How can a small helical protein hold on to a surface that is largely greasy but has polar and charged groups around it? It has to cover the hydrocarbon closely without stranding those groups away from water or a partner. That is the problem posed by this site on a class IV adenylate cyclase, and the binder is a 69-residue miniprotein. All structures and binding effects described here are computed predictions rather than measurements.

Target sequence: MYEVEVKVPADHGDVRDALESVGAAERGTVEQADTYYDAPHRDFAETDEALRVRRVREAGAEDADARITYKGPKVDSESKAREEIETGVADGADAGALFEALGFAPAATVRKTRTYYDYEEYTVVLDDVEGLGQFVEVERESEDVASAREGAFDVLRRLGLDPDDQIRTSYLGLLLE

Starting binder: GPPASLELTPGEREIAMFLAKSLLRAYRRNPDGDSRLARYLEGFDTESISEDEFAERFIDRVLERRRRQ

This is the structural model for those sequences.
Amino acid sequence: MYEVEVKVPADHGDVRDALESVGAAERGTVEQADTYYDAPHRDFAETDEALRVRRVREAGAEDADARITYKGPKVDSESKAREEIETGVADGADAGALFEALGFAPAATVRKTRTYYDYEEYTVVLDDVEGLGQFVEVERESEDVASAREGAFDVLRRLGLDPDDQIRTSYLGLLLE
Amino acid sequence: GPPASLELTPGEREIAMFLAKSLLRAYRRNPDGDSRLARYLEGFDTESISEDEFAERFIDRVLERRRRQ
């Protein structure tokens, strides 16, 4: 099972109207802060790896949920398959301190407001990313990556968006440019 | 409450073990390449220790240091 994801820059006002027109179900809005960590011995940007602490707070909530993630490099150029190790943690700051104690240093934090919609087999997310602007991602899990990617393009088109505007660079990568 | 070294959940331990093993493997490939890495691994038999034993002991040392701070 692979995660398929397509991301484009997009104005949220127009996209929200399109999502409502097609009957997509709004799931909620969260504030999300991802702190990424550098390794002491290799450059994760060069190796296509990531180590992060993610904090997610639903609007109005006092506490944020936290999880830690390691993502390994994609296993080939045509699939999104990669090793992932992810777990929830009681305290994101303590998890970050653990990474630092292991020799991994905080490098950047990506902050965004994310609104989720369900549409057909896809999750459509509207991201307002601090320092970068507004984006739309269309995601699903699938065993057939090529078919799922074409379907994601079709969803973008139904939302009035152009798959040719796809950004392959992560938000972290865009902030570091 | 309980000691910090006994507080790692299975998932936290899995990631920490993975990261610690990664440090040992990098050191073995290039022992002279990074003085910071050599310092982290000081006191271990880096040529013969198994990755699992290294990771367990390294994590225990790290957690003990955190409790003292």

The site combines a helix (target Asp94 to Leu102), strands (including target Leu51, Tyr70 and Ile85) and loops (including target His41, Arg42 and Phe104). Each trial is compared with the baseline, the best design so far, and all changes are made in the binder.

Problem: What happens when A16L enlarges a small side chain in the binder's first helix?

Solution: The design ranks far worse and is dropped. Ala16 only grazes target Leu102, and with leucine there the complex cannot be modelled reliably. Crowding in this particular design is possible, but no contacts are available to confirm it.

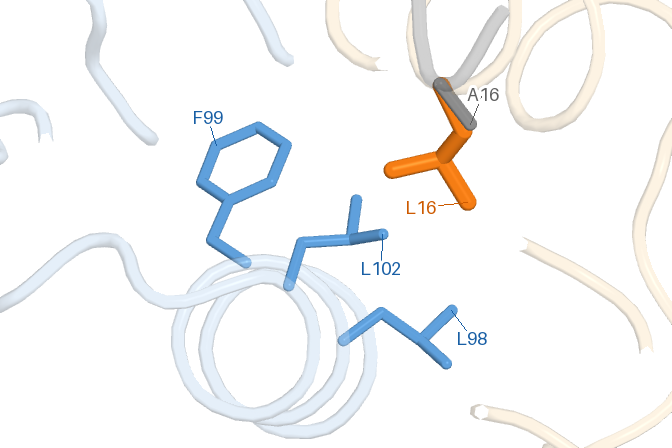
A16L is shown with target Leu98, Phe99 and Leu102, with the old side chain gray, the new one orange and the target's residues blue. Only one of the repeated predictions is pictured each time, with dashes for its possible hydrogen bonds; the text goes by what most predictions agree on, which may be fewer bonds.

Problem: How does I15F, which puts an aromatic ring in the first helix, compare?

Solution: It ranks about the same, so the baseline stays. Ile15 rests against target Ile68, Ile85 and Phe99. Phenylalanine keeps these partners and adds Leu51, Thr69 and Tyr70, while binder Glu14 loses touch with target Ile85. The ring fits, but wider contact does not automatically improve a design.

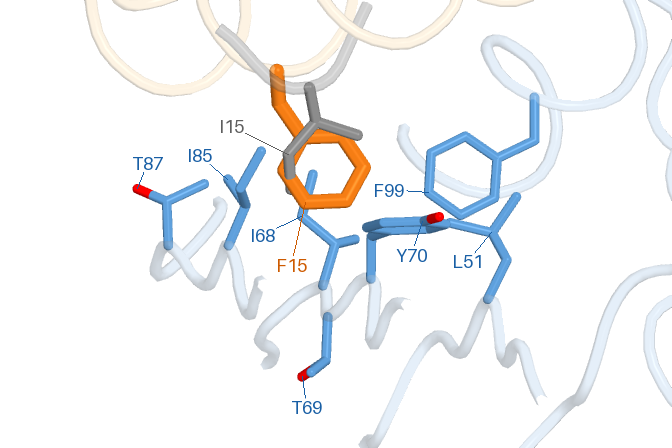
I15F is shown among target Leu51, Ile68, Thr69, Tyr70, Ile85, Thr87 and Phe99.

Problem: What comes of pairing F18M with A26L, both in the first helix?

Solution: The pair ranks far worse and is discarded. In the baseline, Phe18 lies against target Tyr70 and Ile85, and Ala26 against target His41. The variant has no dependable placement. Losing a flat ring or crowding the histidine could each be responsible.

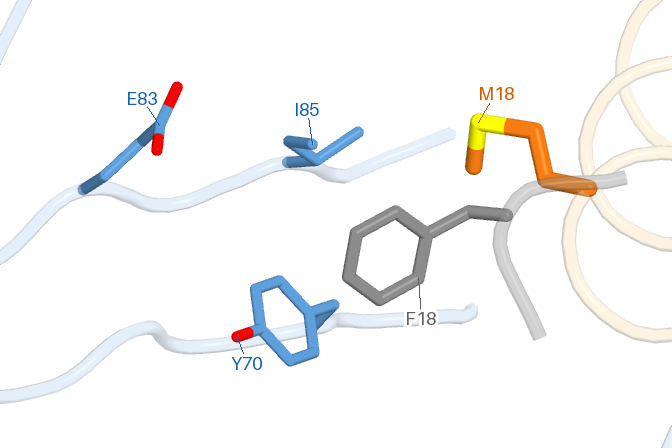
F18M is shown beside target Tyr70, Glu83 and Ile85.

Problem: L19F adds a ring to the first helix, and Y40S removes one from the second. How does the exchange fare?

Solution: It ranks far worse, leaving the baseline in place. Leu19 nestles among target Leu51, Phe99 and Phe104, while Tyr40 covers target Gly103. The altered binder cannot be positioned with confidence. Phenylalanine may overfill the hydrophobic cluster, or serine may leave the glycine uncovered.

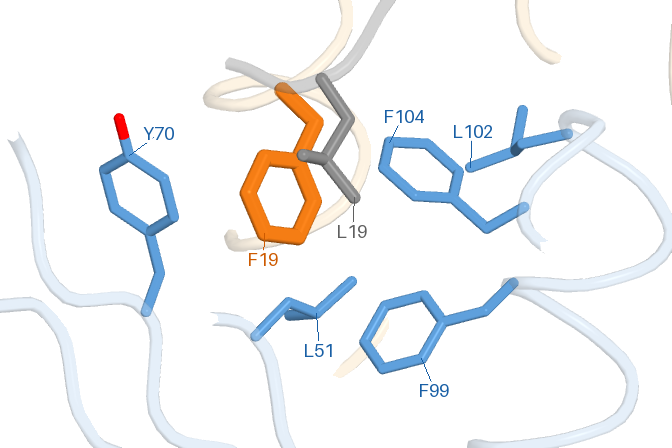
L19F is shown with target Leu51, Tyr70, Phe99, Leu102 and Phe104.

Problem: What is the effect of L8I, in the opening loop, together with L23P in the first helix?

Solution: The result ranks worse and is set aside. Leu8 originally meets target Leu98, and Leu23 meets target Pro40, His41 and Phe104. The new arrangement is uncertain. Proline lacks the backbone hydrogen that a helix needs, which makes it a plausible cause, although L8I may contribute.

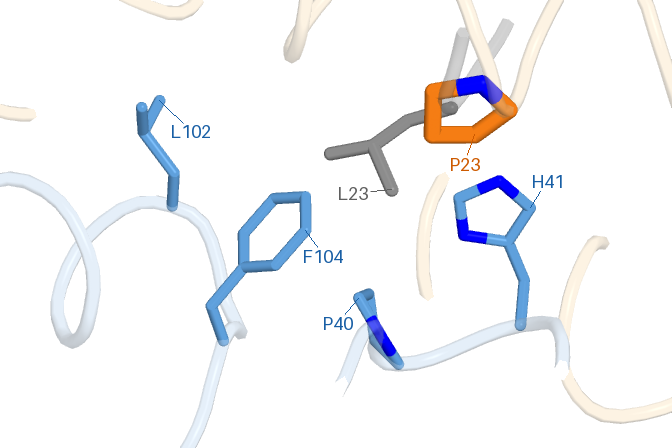
L23P is shown near target Pro40, His41, Leu102 and Phe104.

Problem: How does the design respond to F58M in the third helix?

Solution: Its ranking is essentially unchanged, and the change is not kept. Phe58 touches target Leu102, whereas methionine finds no lasting partner on the target. Binder Arg66 also loses target Ala101. These contacts seem dispensable in this design.

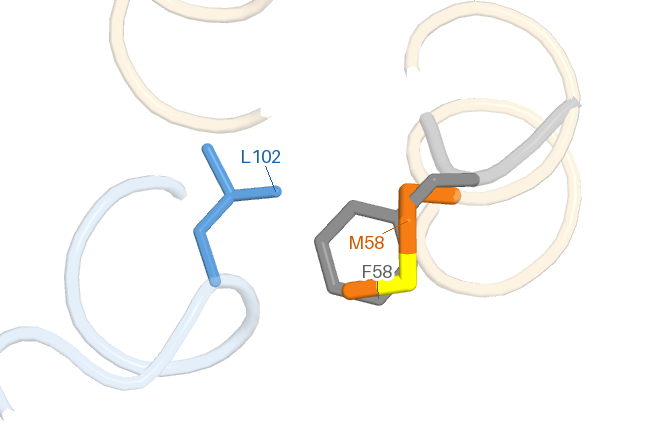
F58M is shown next to target Leu102.

Problem: What does Y40R, a swap from aromatic to positively charged in the second helix, do?

Solution: It ranks better and becomes the baseline. Both tyrosine and arginine lie against target Gly103, so the contacts do not explain the gain. The end of the target's helix is close by, and such ends often suit positive charge, but that is only a conjecture here.

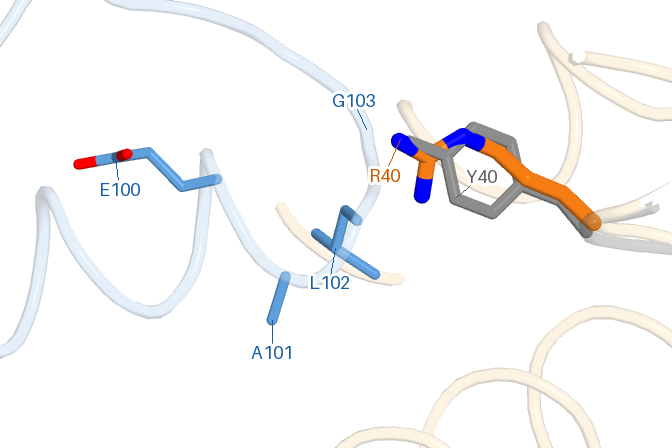
Y40R is shown with target Glu100, Ala101, Leu102 and Gly103.

Problem: Where does the design stand with L8K in the opening loop and L37I in the second helix?

Solution: It ranks far worse, and neither change stays. In this baseline, Leu8 merely brushes target Leu98, and Leu37 target His41. The variant gives no trustworthy complex. A charge beside leucine could be costly, as could isoleucine's branching close to a helical backbone, so even lightly touching residues may matter.

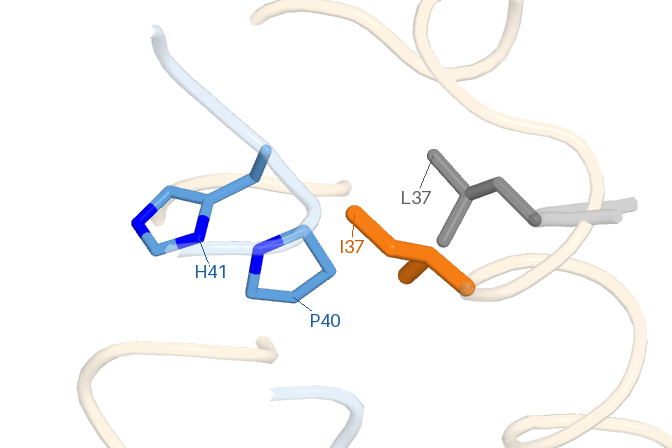
L37I is shown beside target Pro40 and His41.

Problem: What happens when F18L alone replaces a first-helix ring with leucine?

Solution: The design ranks worse, so Phe18 remains. The ring spans target Tyr70, Glu83 and Ile85, but leucine reaches only Tyr70. A broad, flat side chain appears to cover this strand surface more fully than a shorter, branched one.

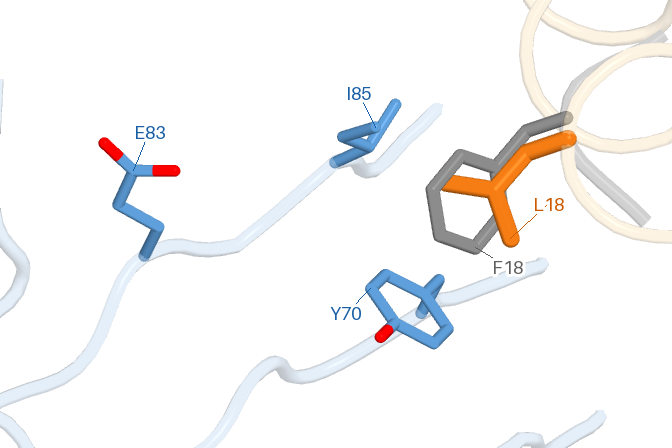
F18L is shown against target Tyr70, Glu83 and Ile85.

Problem: How does I15F fare on the present baseline when joined by S22D, further along the same helix?

Solution: Together they rank better, and both are carried forward. Phe15 retains isoleucine's partners and adds target Leu51, Thr69, Tyr70 and Thr87, while binder Glu14 again loses target Ile85. Ser22 hydrogen-bonds to target His41 and Arg42, whereas Asp22 forms a salt bridge with Arg42.

The charge pairing is an attractive explanation, since I15F alone made little difference. That earlier design lacked binder Arg40, however, so the credit cannot be firmly divided.

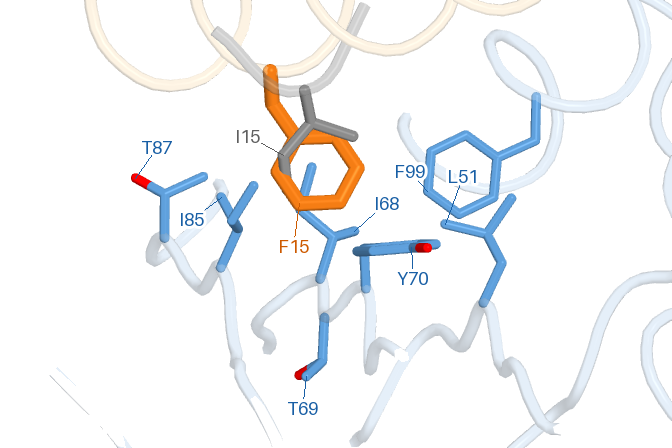
I15F is shown with target Leu51, Ile68, Thr69, Tyr70, Ile85, Thr87 and Phe99.

Problem: What follows when L19T in the first helix and F58R in the third make two hydrophobic positions more polar?

Solution: The variant ranks far worse and is abandoned. Leu19 sits among target Leu51, Phe99, Leu102 and Phe104, and Phe58 adjoins target Leu102. No credible placement emerges after the changes. Threonine could leave a gap in the greasy cluster, and arginine could bring an unpaired charge to its edge.

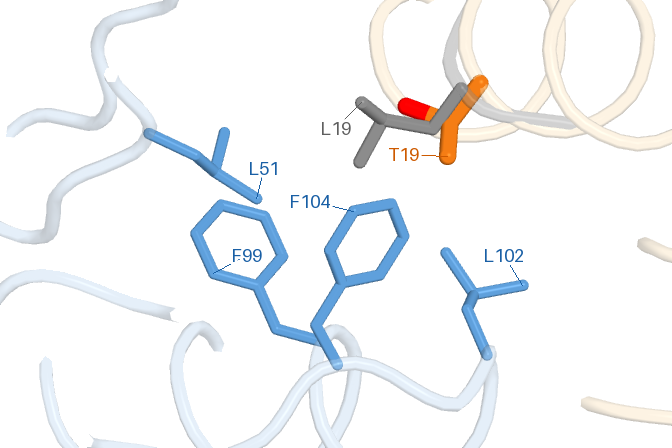
L19T, laid onto the earlier design's pose, is shown with target Leu51, Phe99, Leu102 and Phe104.

Problem: What happens when A16L is combined with R66L, near the end of the third helix?

Solution: This design ranks better and takes over as the baseline. Ala16 only skims target Leu98 and Leu102, while Leu16 settles against Leu98 and Phe99. Arg66 touches target Ala101, and Leu66 extends this to Ala97 and Leu98. Binder Leu23 also picks up target Leu102.

The leucines appear to enclose the hydrophobic face of the target's helix. Because A16L alone ranked far worse in the starting design, its effect seems to depend on its surroundings, whether R66L or the changes kept earlier.

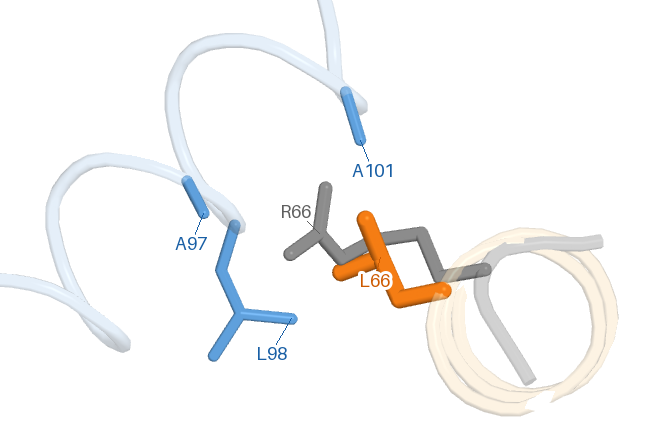
R66L is shown with target Ala97, Leu98 and Ala101.

Problem: How does E12I, which trades an acid for a hydrophobic side chain early in the first helix, turn out?

Solution: It ranks worse, and Glu12 stays. Glutamate both leans on target Val89 and hydrogen-bonds to the backbone of target Ala90. Isoleucine keeps the Val89 contact but cannot make that bond, and binder Leu16 loses target Phe99. This loop seems to want a polar partner as well as cover.

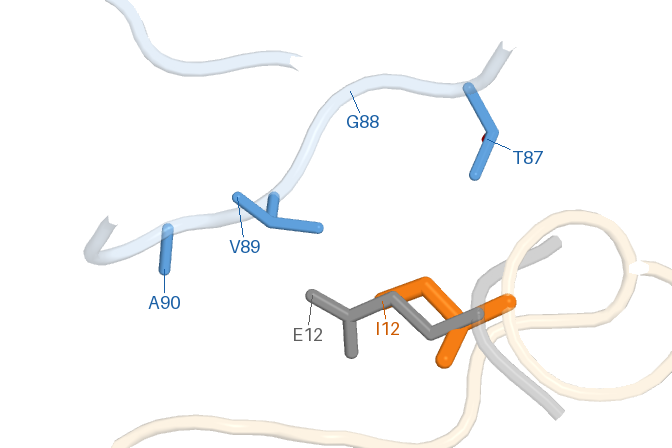
E12I is shown near target Thr87, Gly88, Val89 and Ala90.

Problem: What does P3Y do in the loop at the binder's start?

Solution: It ranks better, giving a new baseline. Pro3 has no consistent contact with the target, but tyrosine lies against target Asp94 and Ala97. Its ring probably extends the covered surface, with a hydroxyl that tolerates the exposed edge. The gain comes even though binder Leu23 loses target Leu102.

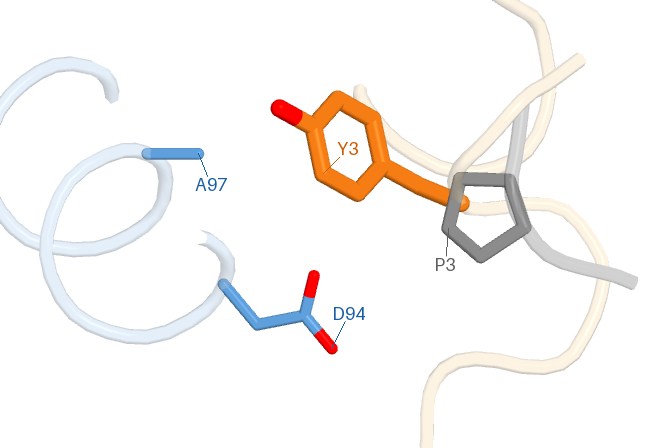
P3Y is shown beside target Asp94 and Ala97.

Problem: What is the outcome of L63F, which places a ring in the third helix?

Solution: The design ranks worse, so the change is rejected. Leu63 hardly reaches target Leu98. Phenylalanine makes fuller contact with it, but binder Leu66 loses target Ala97. The larger side chain may gain its place by disturbing a neighbour.

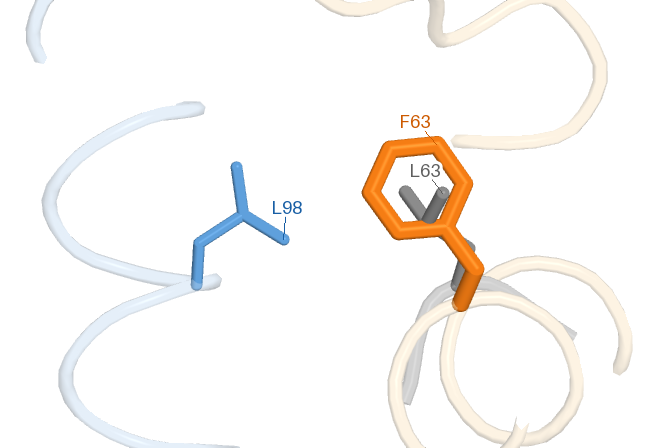
L63F is shown next to target Leu98.

Problem: How do R40L in the second helix and V62A in the third perform together?

Solution: They rank about level with the baseline and are not adopted. Leu40 keeps arginine's contacts with target Leu102 and Gly103 and adds target Pro40. Ala62, like valine, touches target Ala101. Elsewhere, binder Leu16, Leu37 and Leu63 gain target Leu102, His41 and Leu98 respectively, while binder Leu19 loses Leu102.

Gains and losses may cancel. Positive charge at binder position 40 does not appear essential, at least in this combination.

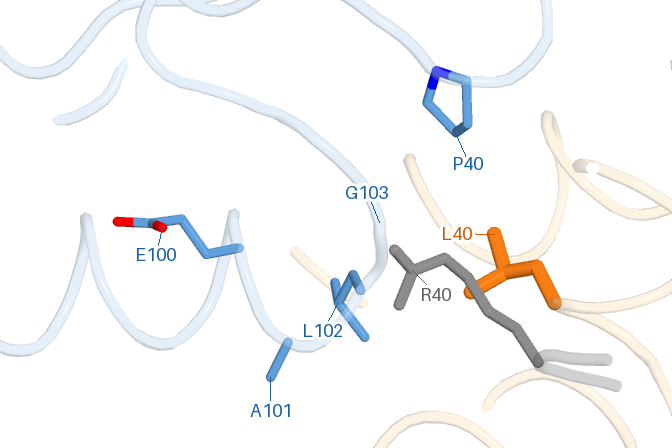
R40L is shown with target Pro40, Glu100, Ala101, Leu102 and Gly103.

Problem: What does V62I, a slight enlargement in the third helix, bring?

Solution: The ranking barely moves, and Val62 stays. Isoleucine keeps valine's contact with target Ala101 and adds Leu102. The position seems to have spare room, with little reward for filling it.

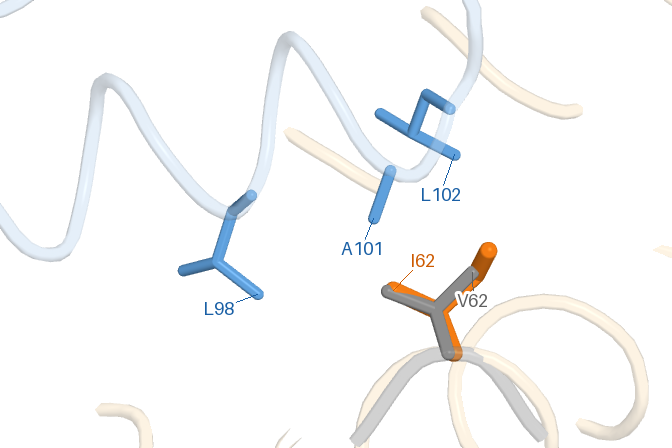
V62I is shown with target Leu98, Ala101 and Leu102.

The best design overall carries P3Y, I15F, A16L, S22D, Y40R and R66L. It ranks far better than the start, and its interface is predicted with confidence.

Final binder: GPYASLELTPGEREFLMFLAKDLLRAYRRNPDGDSRLARRLEGFDTESISEDEFAERFIDRVLERLRRQ

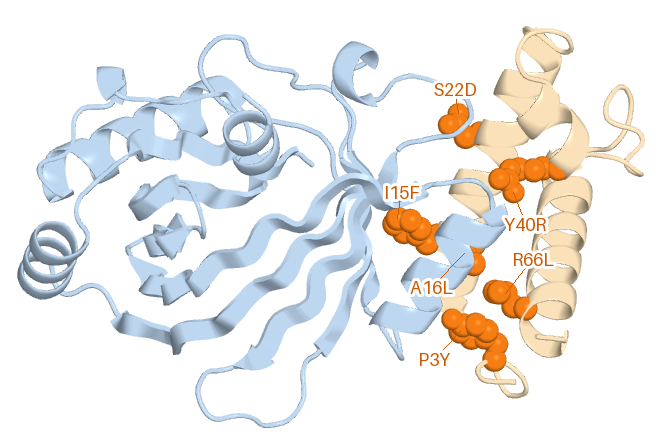
The whole final complex is shown with the target pale blue, the binder pale orange and the side chains that differ from the start as orange spheres.

What, then, does this target want? The predictions favor a hydrophobic centre supplied by the binder's first helix. Phe15 spreads between the target's strands and Phe99, although isoleucine did about as well in the starting design. Phe18 covers target Tyr70 and Ile85, Leu19 fits among target Leu51, Phe99, Leu102 and Phe104, and Leu23 meets the target's loops. Along the target's helix, the predictions favor binder Leu16 and Leu66 together around Leu98, with Tyr3 over Asp94 and Ala97.

At the rim, they favor polar groups with definite partners. Binder Glu12 bonds to the backbone of target Ala90, and in the final model Asp22 pairs with target Arg42 and hydrogen-bonds to His41. Binder Arg29 also lies near target Arg42, a possible repulsion that remains untested. Arginine is preferred to tyrosine at binder position 40, while positions 58 and 62 tolerate some hydrophobic alternatives.

The predictions argue against shrinking Phe18 to leucine, making position 12 purely hydrophobic or enlarging Leu63 to phenylalanine. Evidence from paired changes also suggests caution about replacing Leu19, putting proline in the first helix or introducing charge at positions 8 and 58. Added contact alone is a poor guide, so each side chain should be judged together with its neighbours.